Improving a minibinder against a bacterial lipoprotein

The target was a COG4315 family predicted lipoprotein from Actinopolymorpha cephalotaxi, possibly just one domain of it. Its site combined a short helix, a glycine-rich strand and the loops nearby. All structures and binding outcomes here came from computational prediction, and none was measured in the laboratory.

Target sequence: MVRTVEIKGHSRFLADYRGATLYTSTGPVNAKGPLCTGSCTSVWHPVLVHSAGLRDPGGLGVRIGTLDRPGGLHQLAVNGHRAYTFVDDTKPGQLTGDGFITGGLSGQTHTWRAVRVSPRAPARVVFTPK

Starting binder, 74 residues: MEVIVILPDGKRIEAKADVKIKDGELNVKVYVKFDGKDYEFSFSIEYDESFKGKKIQFNATSKEFPFNVMFELQ

Computed backbone of the complex, before any changes:
Amino acid sequence: MVRTVEIKGHSRFLADYRGATLYTSTGPVNAKGPLCTGSCTSVWHPVLVHSAGLRDPGGLGVRIGTLDRPGGLHQLAVNGHRAYTFVDDTKPGQLTGDGFITGGLSGQTHTWRAVRVSPRAPARVVFTPK
Amino acid sequence: MEVIVILPDGKRIEAKADVKIKDGELNVKVYVKFDGKDYEFSFSIEYDESFKGKKIQFNATSKEFPFNVMFELQ
Repeated sequence: MVRTVEIKGHSRFLADYRGATLYTSTGPVNAKGPLCTGSCTSVWHPVLVHSAGLRDPGGLGVRIGTLDRPGGLHQLAVNGHRAYTFVDDTKPGQLTGDGFITGGLSGQTHTWRAVRVSPRAPARVVFTPK
Repeated sequence: MEVIVILPDGKRIEAKADVKIKDGELNVKVYVKFDGKDYEFSFSIEYDESFKGKKIQFNATSKEFPFNVMFELQ
């Protein structure tokens, strides 16, 4: 389950069940975003899901899917990019990871952005297996 | 300048770094004291003017263990 959270300035963002903001990283066109493993996950925490296939509920203004991780795990993907939460977002609705720049992954720099959703998105979203 | 180093176990350490921008690259050398030992490592990324005032995170590799480094570029 994820939430959508309205933040001052009329933007809505995707968050996990705790209200922690979800981020994807902008990378080269058609990239899946960085695969953060090992010590990297101490900073960018992967958003894990129980199924390799999820029904996209629609109405979010972004596409929902999954990407595999090592160890048979499944990670939430937004517009084809891996979703993460950020270590320094310690309160619901914080956006402290927005605009961060990551180097040392995949040989390229990646810019992190909070996932914006449609202003009409429902406040609570449950993903079901396909 | 001061930077934050995050260890593999999630522990945070304040460290010092030399940060330079030269020839289109952001060059960083980090000096970490941990468990009575001194560690030194460096990394470079292609620099863009839009990086000014932004926060940088880098998953750096040392011979003994990988670090994450976080800092705000002035």

On the target, the helix included S39, C40, S42 and V43, while the strand ran from G99 to G103 and led into a loop bearing G104, L105 and T109. The binder's fifth strand paired with that strand through backbone hydrogen bonds. Each step below was compared with the baseline, the best design up to that point. Changed positions always belong to the binder.

The first step changed N to V at position 59, in the pairing strand. N59 had hydrogen-bonded to target S39 and the backbone of G103, and rested on L105. The modelled interface afterwards was plausibly more stable, and this design became the baseline. V59 kept the G103 bond and packed on target C40, though a few contacts elsewhere lapsed. A compact nonpolar group probably suited this spot better than an amide, which is costly to strip of water.

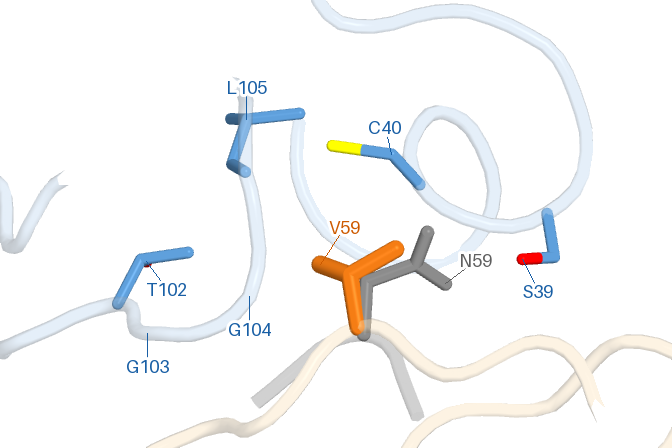
N to V at position 59 near target S39, C40, G103 and L105, with the old side chain gray, the new one orange and the target's residues blue. Dashes in these pictures mark polar contacts in a single prediction; only those that persist from model to model count as bonds in the text.

Next came I to V at position 45, in the fourth strand, and T to D at position 61, in a loop. I45 had only grazed target G103 and T109, and T61 had no lasting contact. The pair appeared beneficial to predicted binding and was carried forward. V45 settled on T109, D61 brushed target S39, and binder P8 regained a backbone bond to target S42. Either change could have been responsible.

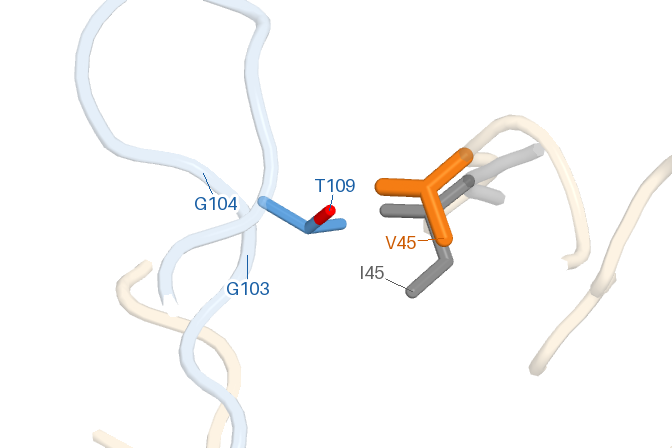
I to V at position 45, with target G103, G104 and T109.

The following step changed I to D at position 56 and V to I at position 59, both in the pairing strand. I56 had lain against target I101, and V59 against C40 and L105. Computed affinity turned out far lower, and the baseline stood. No reliable binding pose emerged, so there were no contacts to interpret. A charge in a nonpolar strand position may have been disruptive, as may the extra bulk at 59.

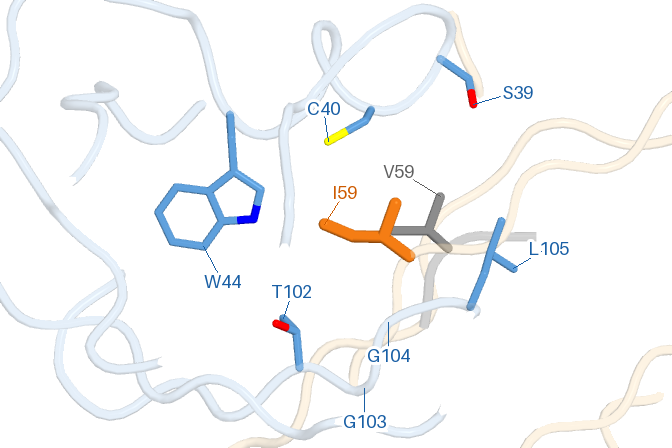
V to I at position 59, with target S39, C40, W44 and T102 to L105.

Then V was changed to T at position 45, where valine had packed on target T109. With this change, the binder's affinity was expected to fall, and it was not kept. T45 still touched T109, but binder V59 lost its bond to target G103 and its contact with L105. Threonine has nearly valine's shape, so its hydroxyl was the likely misfit.

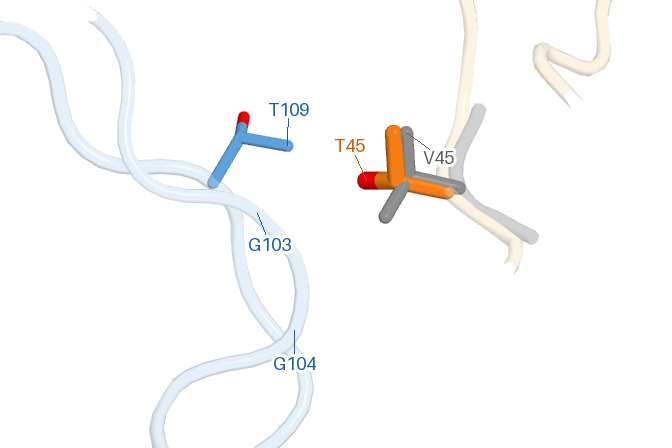
V to T at position 45, with target G103, G104 and T109.

Another step combined K to R at position 54 with N to A at position 68, in the sixth strand. K54 had packed on target I101, while N68 had bonded to the backbone of S39 and leaned on V43. The predicted interface was plausibly much less stable, and both changes were dropped. R54 kept I101 and bonded to the backbone of target G99, but sat near the equally positive R113. A68 hardly reached the helix, and binder V59 again lost G103 and L105. Charge repulsion and the missing amide were both credible causes.

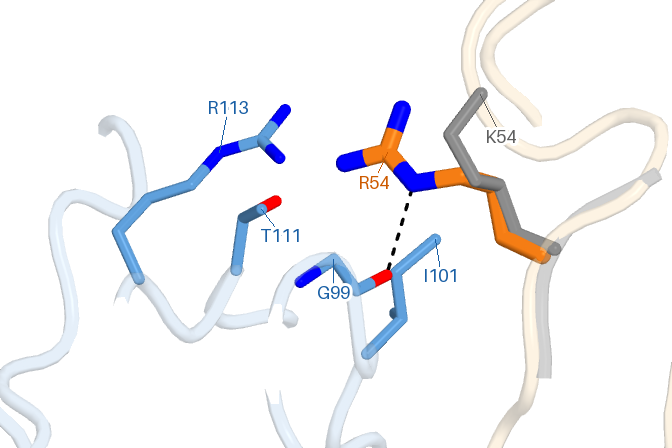
K to R at position 54, with target G99, I101, T111 and R113.

The next change was K to S at position 20, in the second strand, where lysine had made no steady contact with the target. It appeared inconsequential for predicted binding, and the baseline stayed. S20 made no contact either, as expected away from the interface.

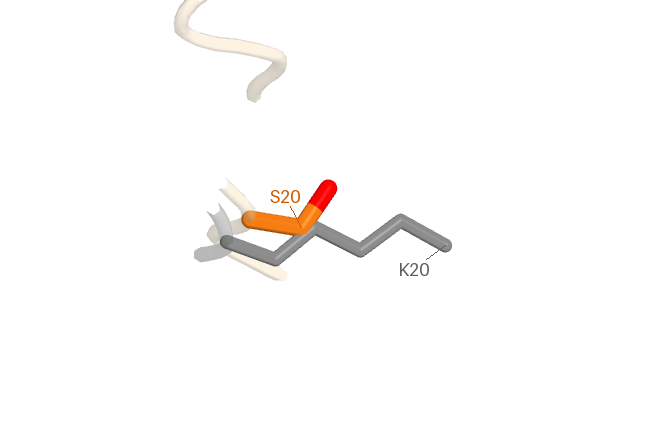
K to S at position 20, with no target residue near enough to draw.

After that came P to A at position 8, a loop residue whose backbone had bonded to target S42. Modelled affinity turned out higher, making this the new baseline. A8 retained the bond and packed on target S39, and the backbone of binder L7 now also bonded to S42. Removing proline's ring may have let the loop settle against the helix.

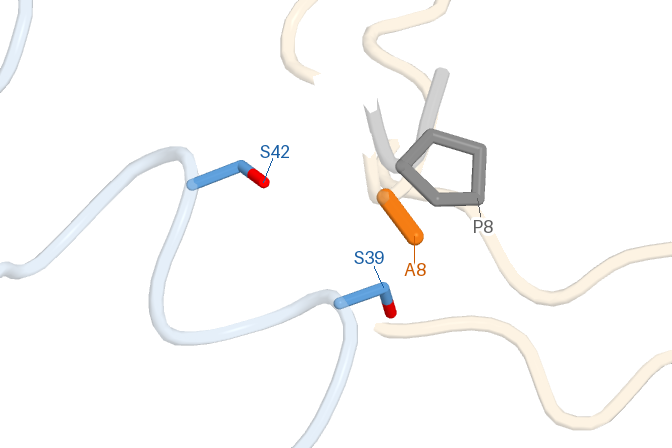
P to A at position 8, with target S39 and S42.

The next step changed I to V at position 56 and F to L at position 67, in the sixth strand. I56 had just skimmed target F100 and I101, and the backbone of F67 had bonded to S39. A binder carrying both was expected to lose affinity, so they were set aside. V56 remained marginal and L67 lacked the bond, while binder V45 left target T109 and binder M70 left F100. The smaller side chains may have supported the binder's sheet less well.

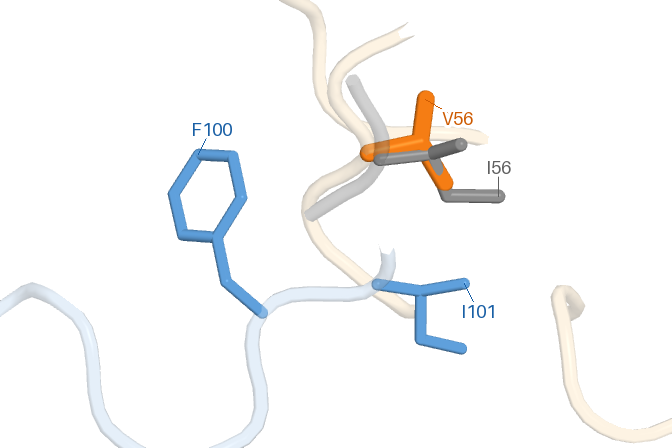
I to V at position 56, with target F100 and I101.

Then V was changed to L at position 59. Valine had packed on target C40 and L105 and bonded to the backbone of G103. The computed interface was plausibly far less stable, and valine stayed. L59 kept C40 and G103 but touched S39 instead of L105, and binder F67 lost its bond to S39. The space probably favored a short, branched side chain over leucine's longer reach.

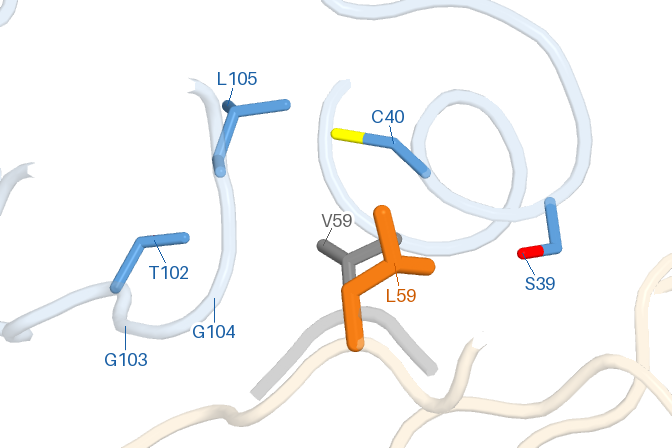
V to L at position 59, with target S39, C40 and T102 to L105.

The following step paired Q to S at position 57 with N to S at position 68. Q57, in the pairing strand, had packed on target V43, F100 and T102, hydrogen-bonded to W44 and T102, and joined the backbones of I101 and G103. N68 had held S39 and V43. The pair appeared severely detrimental to predicted binding and was discarded. The serines preserved most of the hydrogen bonds, but the one to W44 vanished, along with their packing on V43 and T102. They were probably too short to fill the space between helix and strand.

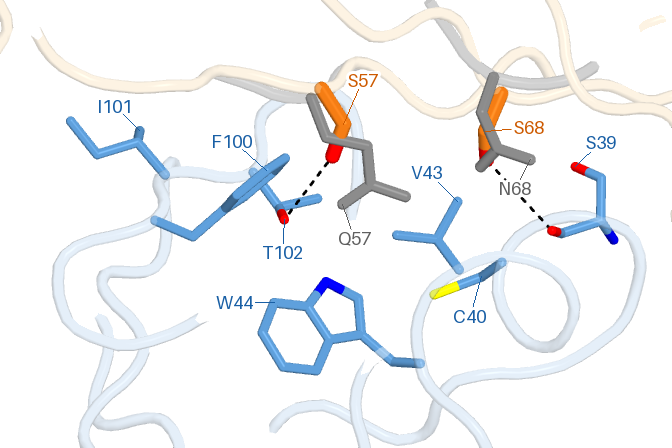
Q to S at position 57 and N to S at position 68, with target S39, C40, V43, W44 and F100 to T102.

Next were V to M at position 45 and F to P at position 67. V45 had rested on target T109, and F67 had made its backbone bond to S39. Predicted affinity turned out lower, leaving the baseline in place. M45 packed on target G103, binder F58 gained G104, and binder P66 took over the bond to S39. P67 had no stable contact. Proline lacks a backbone NH and may have distorted its strand, although this step could not separate the changes.

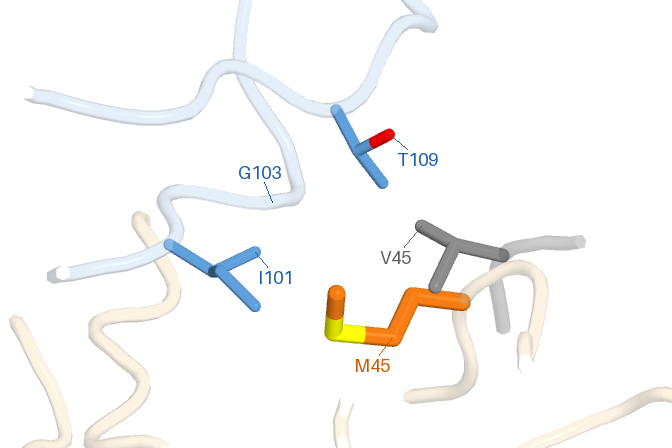
V to M at position 45, with target I101, G103 and T109.

Another step changed F to M at position 51 and Q to M at position 57. F51, in a loop, had covered target I101 and T109, while Q57 had bridged helix and strand. With both methionines, affinity was expected to fall sharply, and neither was kept. M51 touched only I101. M57 retained the backbone pairing and packed on target V43, W44 and F100, but lost the side-chain bonds to W44 and T102. Binder A8 also let go of target S42, although binder N68 gained a bond there. Length without polarity may have been insufficient at 57, but the missing ring at 51 could also have mattered.

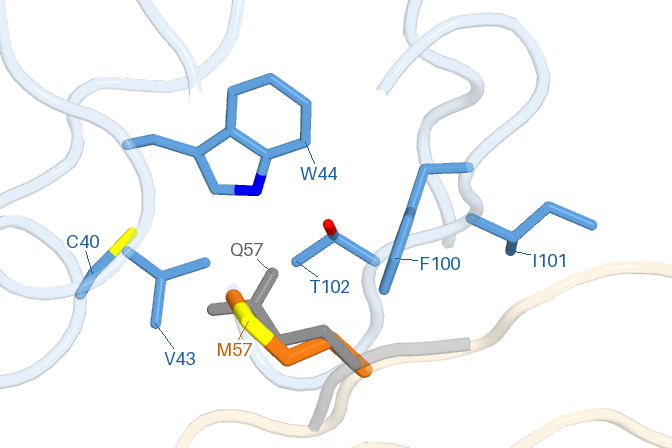
Q to M at position 57, with target C40, V43, W44 and F100 to T102.

Then came I to V at position 6, in the first strand, and I to T at position 56. I6 had packed on target V43, and I56 had lightly touched F100 and I101. The modelled interface was plausibly much less stable, so the baseline held. V6 still met V43 and T56 packed on I101, yet binder A8, V45 and F67 lost their contacts with target S42, T109 and S39, respectively. Such scattered losses suggested a shift in the binder's shape or seating.

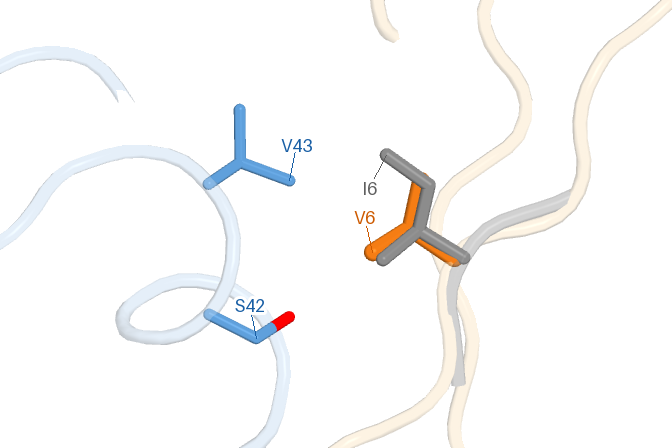
I to V at position 6, with target S42 and V43.

The next step changed V to M at position 45 and E to P at position 46, both in the fourth strand. V45 had packed on target T109, and E46 had no persistent contact. Together they appeared beneficial to predicted binding and entered the baseline. As before, M45 moved onto target G103 and binder F58 gained G104, but now P46 covered T109. Binder F67 lost its bond to S39, which was evidently dispensable here. Proline may have supplied the packing that methionine gave up, though neither change was tested alone.

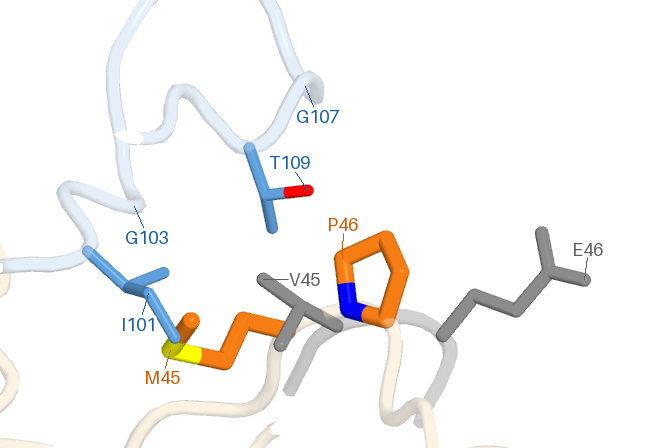
V to M at position 45 and E to P at position 46, with target I101, G103, G107 and T109.

After that, L was changed to T at position 7, in the first strand, where the backbone had bonded to target S42. Computed affinity turned out essentially unchanged, and leucine stayed. T7 kept the bond, which needed no particular side chain. Binder D61 gained contacts with target S39, with no apparent net benefit.

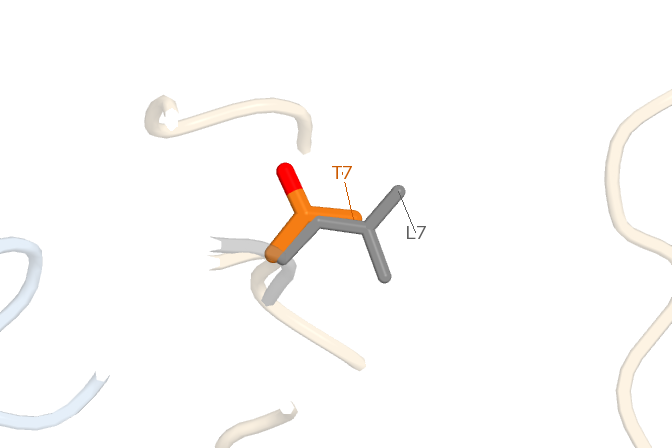
L to T at position 7, with no target residue near enough to draw.

The following change was F to T at position 58, in the pairing strand, where the ring had lain over target G103 and G104. With threonine there, affinity was expected to fall steeply, and the change was dropped. T58 scarcely reached G103. Glycines leave the backbone exposed as a flat surface, which a broad ring could probably cover much better than a small polar group.

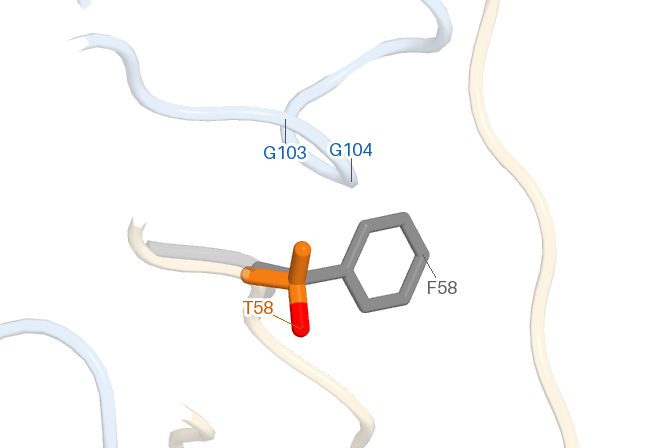
F to T at position 58, with target G103 and G104.

Then A was changed to V at position 60, in the same strand, where alanine had only brushed target S39. The predicted interface was plausibly as stable as before, and the baseline remained. V60 also just brushed S39, and binder F67 recovered its bond to that residue. The extra bulk seemed to find little to pack against.

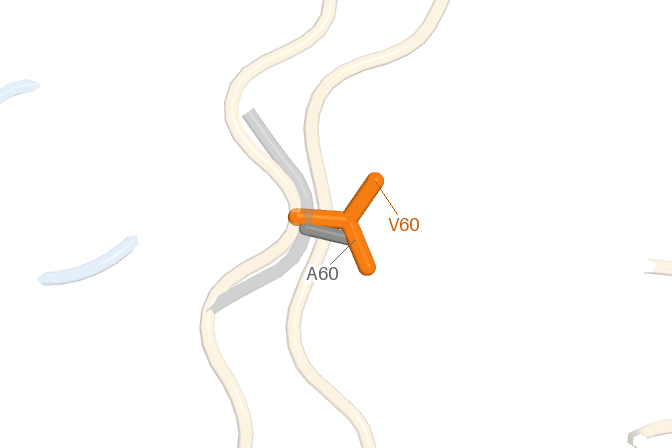
A to V at position 60, with no target residue near enough to draw.

The next step changed L to V at position 7 and A to G at position 8. Both backbones had bonded to target S42, and A8 had packed on S39. The pair appeared detrimental to predicted binding and was not adopted. V7 lost its contact, while G8 kept its bond but no longer packed on S39. Since position 7 had tolerated threonine, glycine's flexibility and missing methyl were the likelier cause, though this was not isolated.

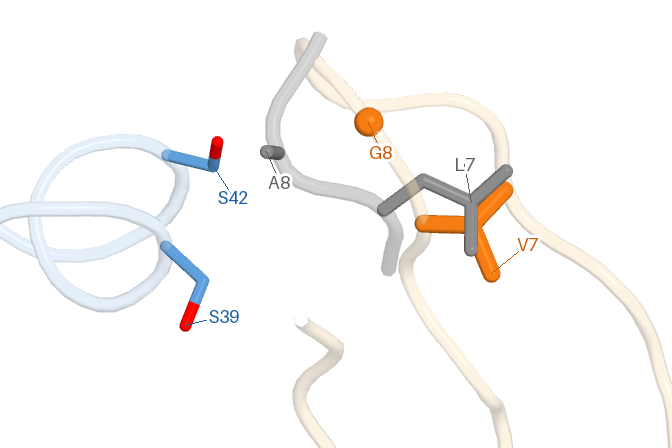
A to G at position 8 and L to V at position 7, with target S39 and S42.

The best design overall was therefore the baseline that gained M45 and P46, and it also carried A8, V59 and D61. It was predicted to bind far better than the starting binder, with a confidently modelled interface.

Final binder: MEVIVILADGKRIEAKADVKIKDGELNVKVYVKFDGKDYEFSFSMPYDESFKGKKIQFVADSKEFPFNVMFELQ

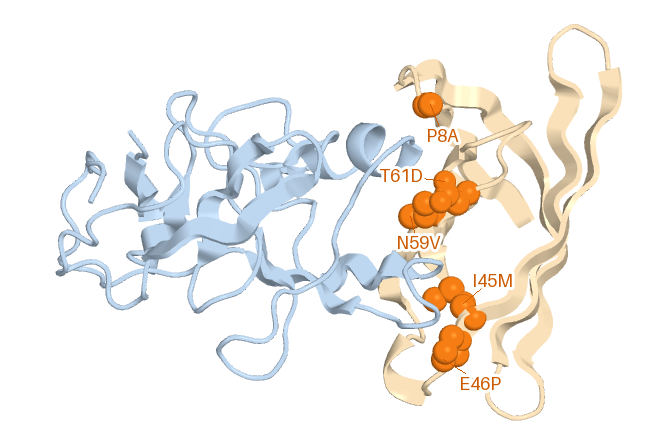
The whole final complex, with the target pale blue, the binder pale orange and the side chains that differ from the start as orange spheres.

The predictions favored a binder strand paired with target I101 and G103, with well-fitted side chains along it. Single changes gave the clearest support for an aromatic ring at 58 over target G103 and G104, a compact valine at 59 against C40 and L105, and alanine at 8 beside S39 and S42. Paired changes suggested keeping a long polar glutamine at 57 to reach target W44 and T102, asparagine at 68 against the helix, and nonpolar residues at 45 and 46 over G103 and T109. In the final model, binder I6, F51 and M70 added nonpolar packing, and binder R12 kept an untested salt bridge to target D88.

The predictions disfavored leucine at 59 and threonine at 45 or 58. With less certainty, they argued against replacing binder I56 or F67, placing glycine at 8, or bringing arginine at 54 close to target R113. The single changes at positions 7, 20 and 60 made little predicted difference.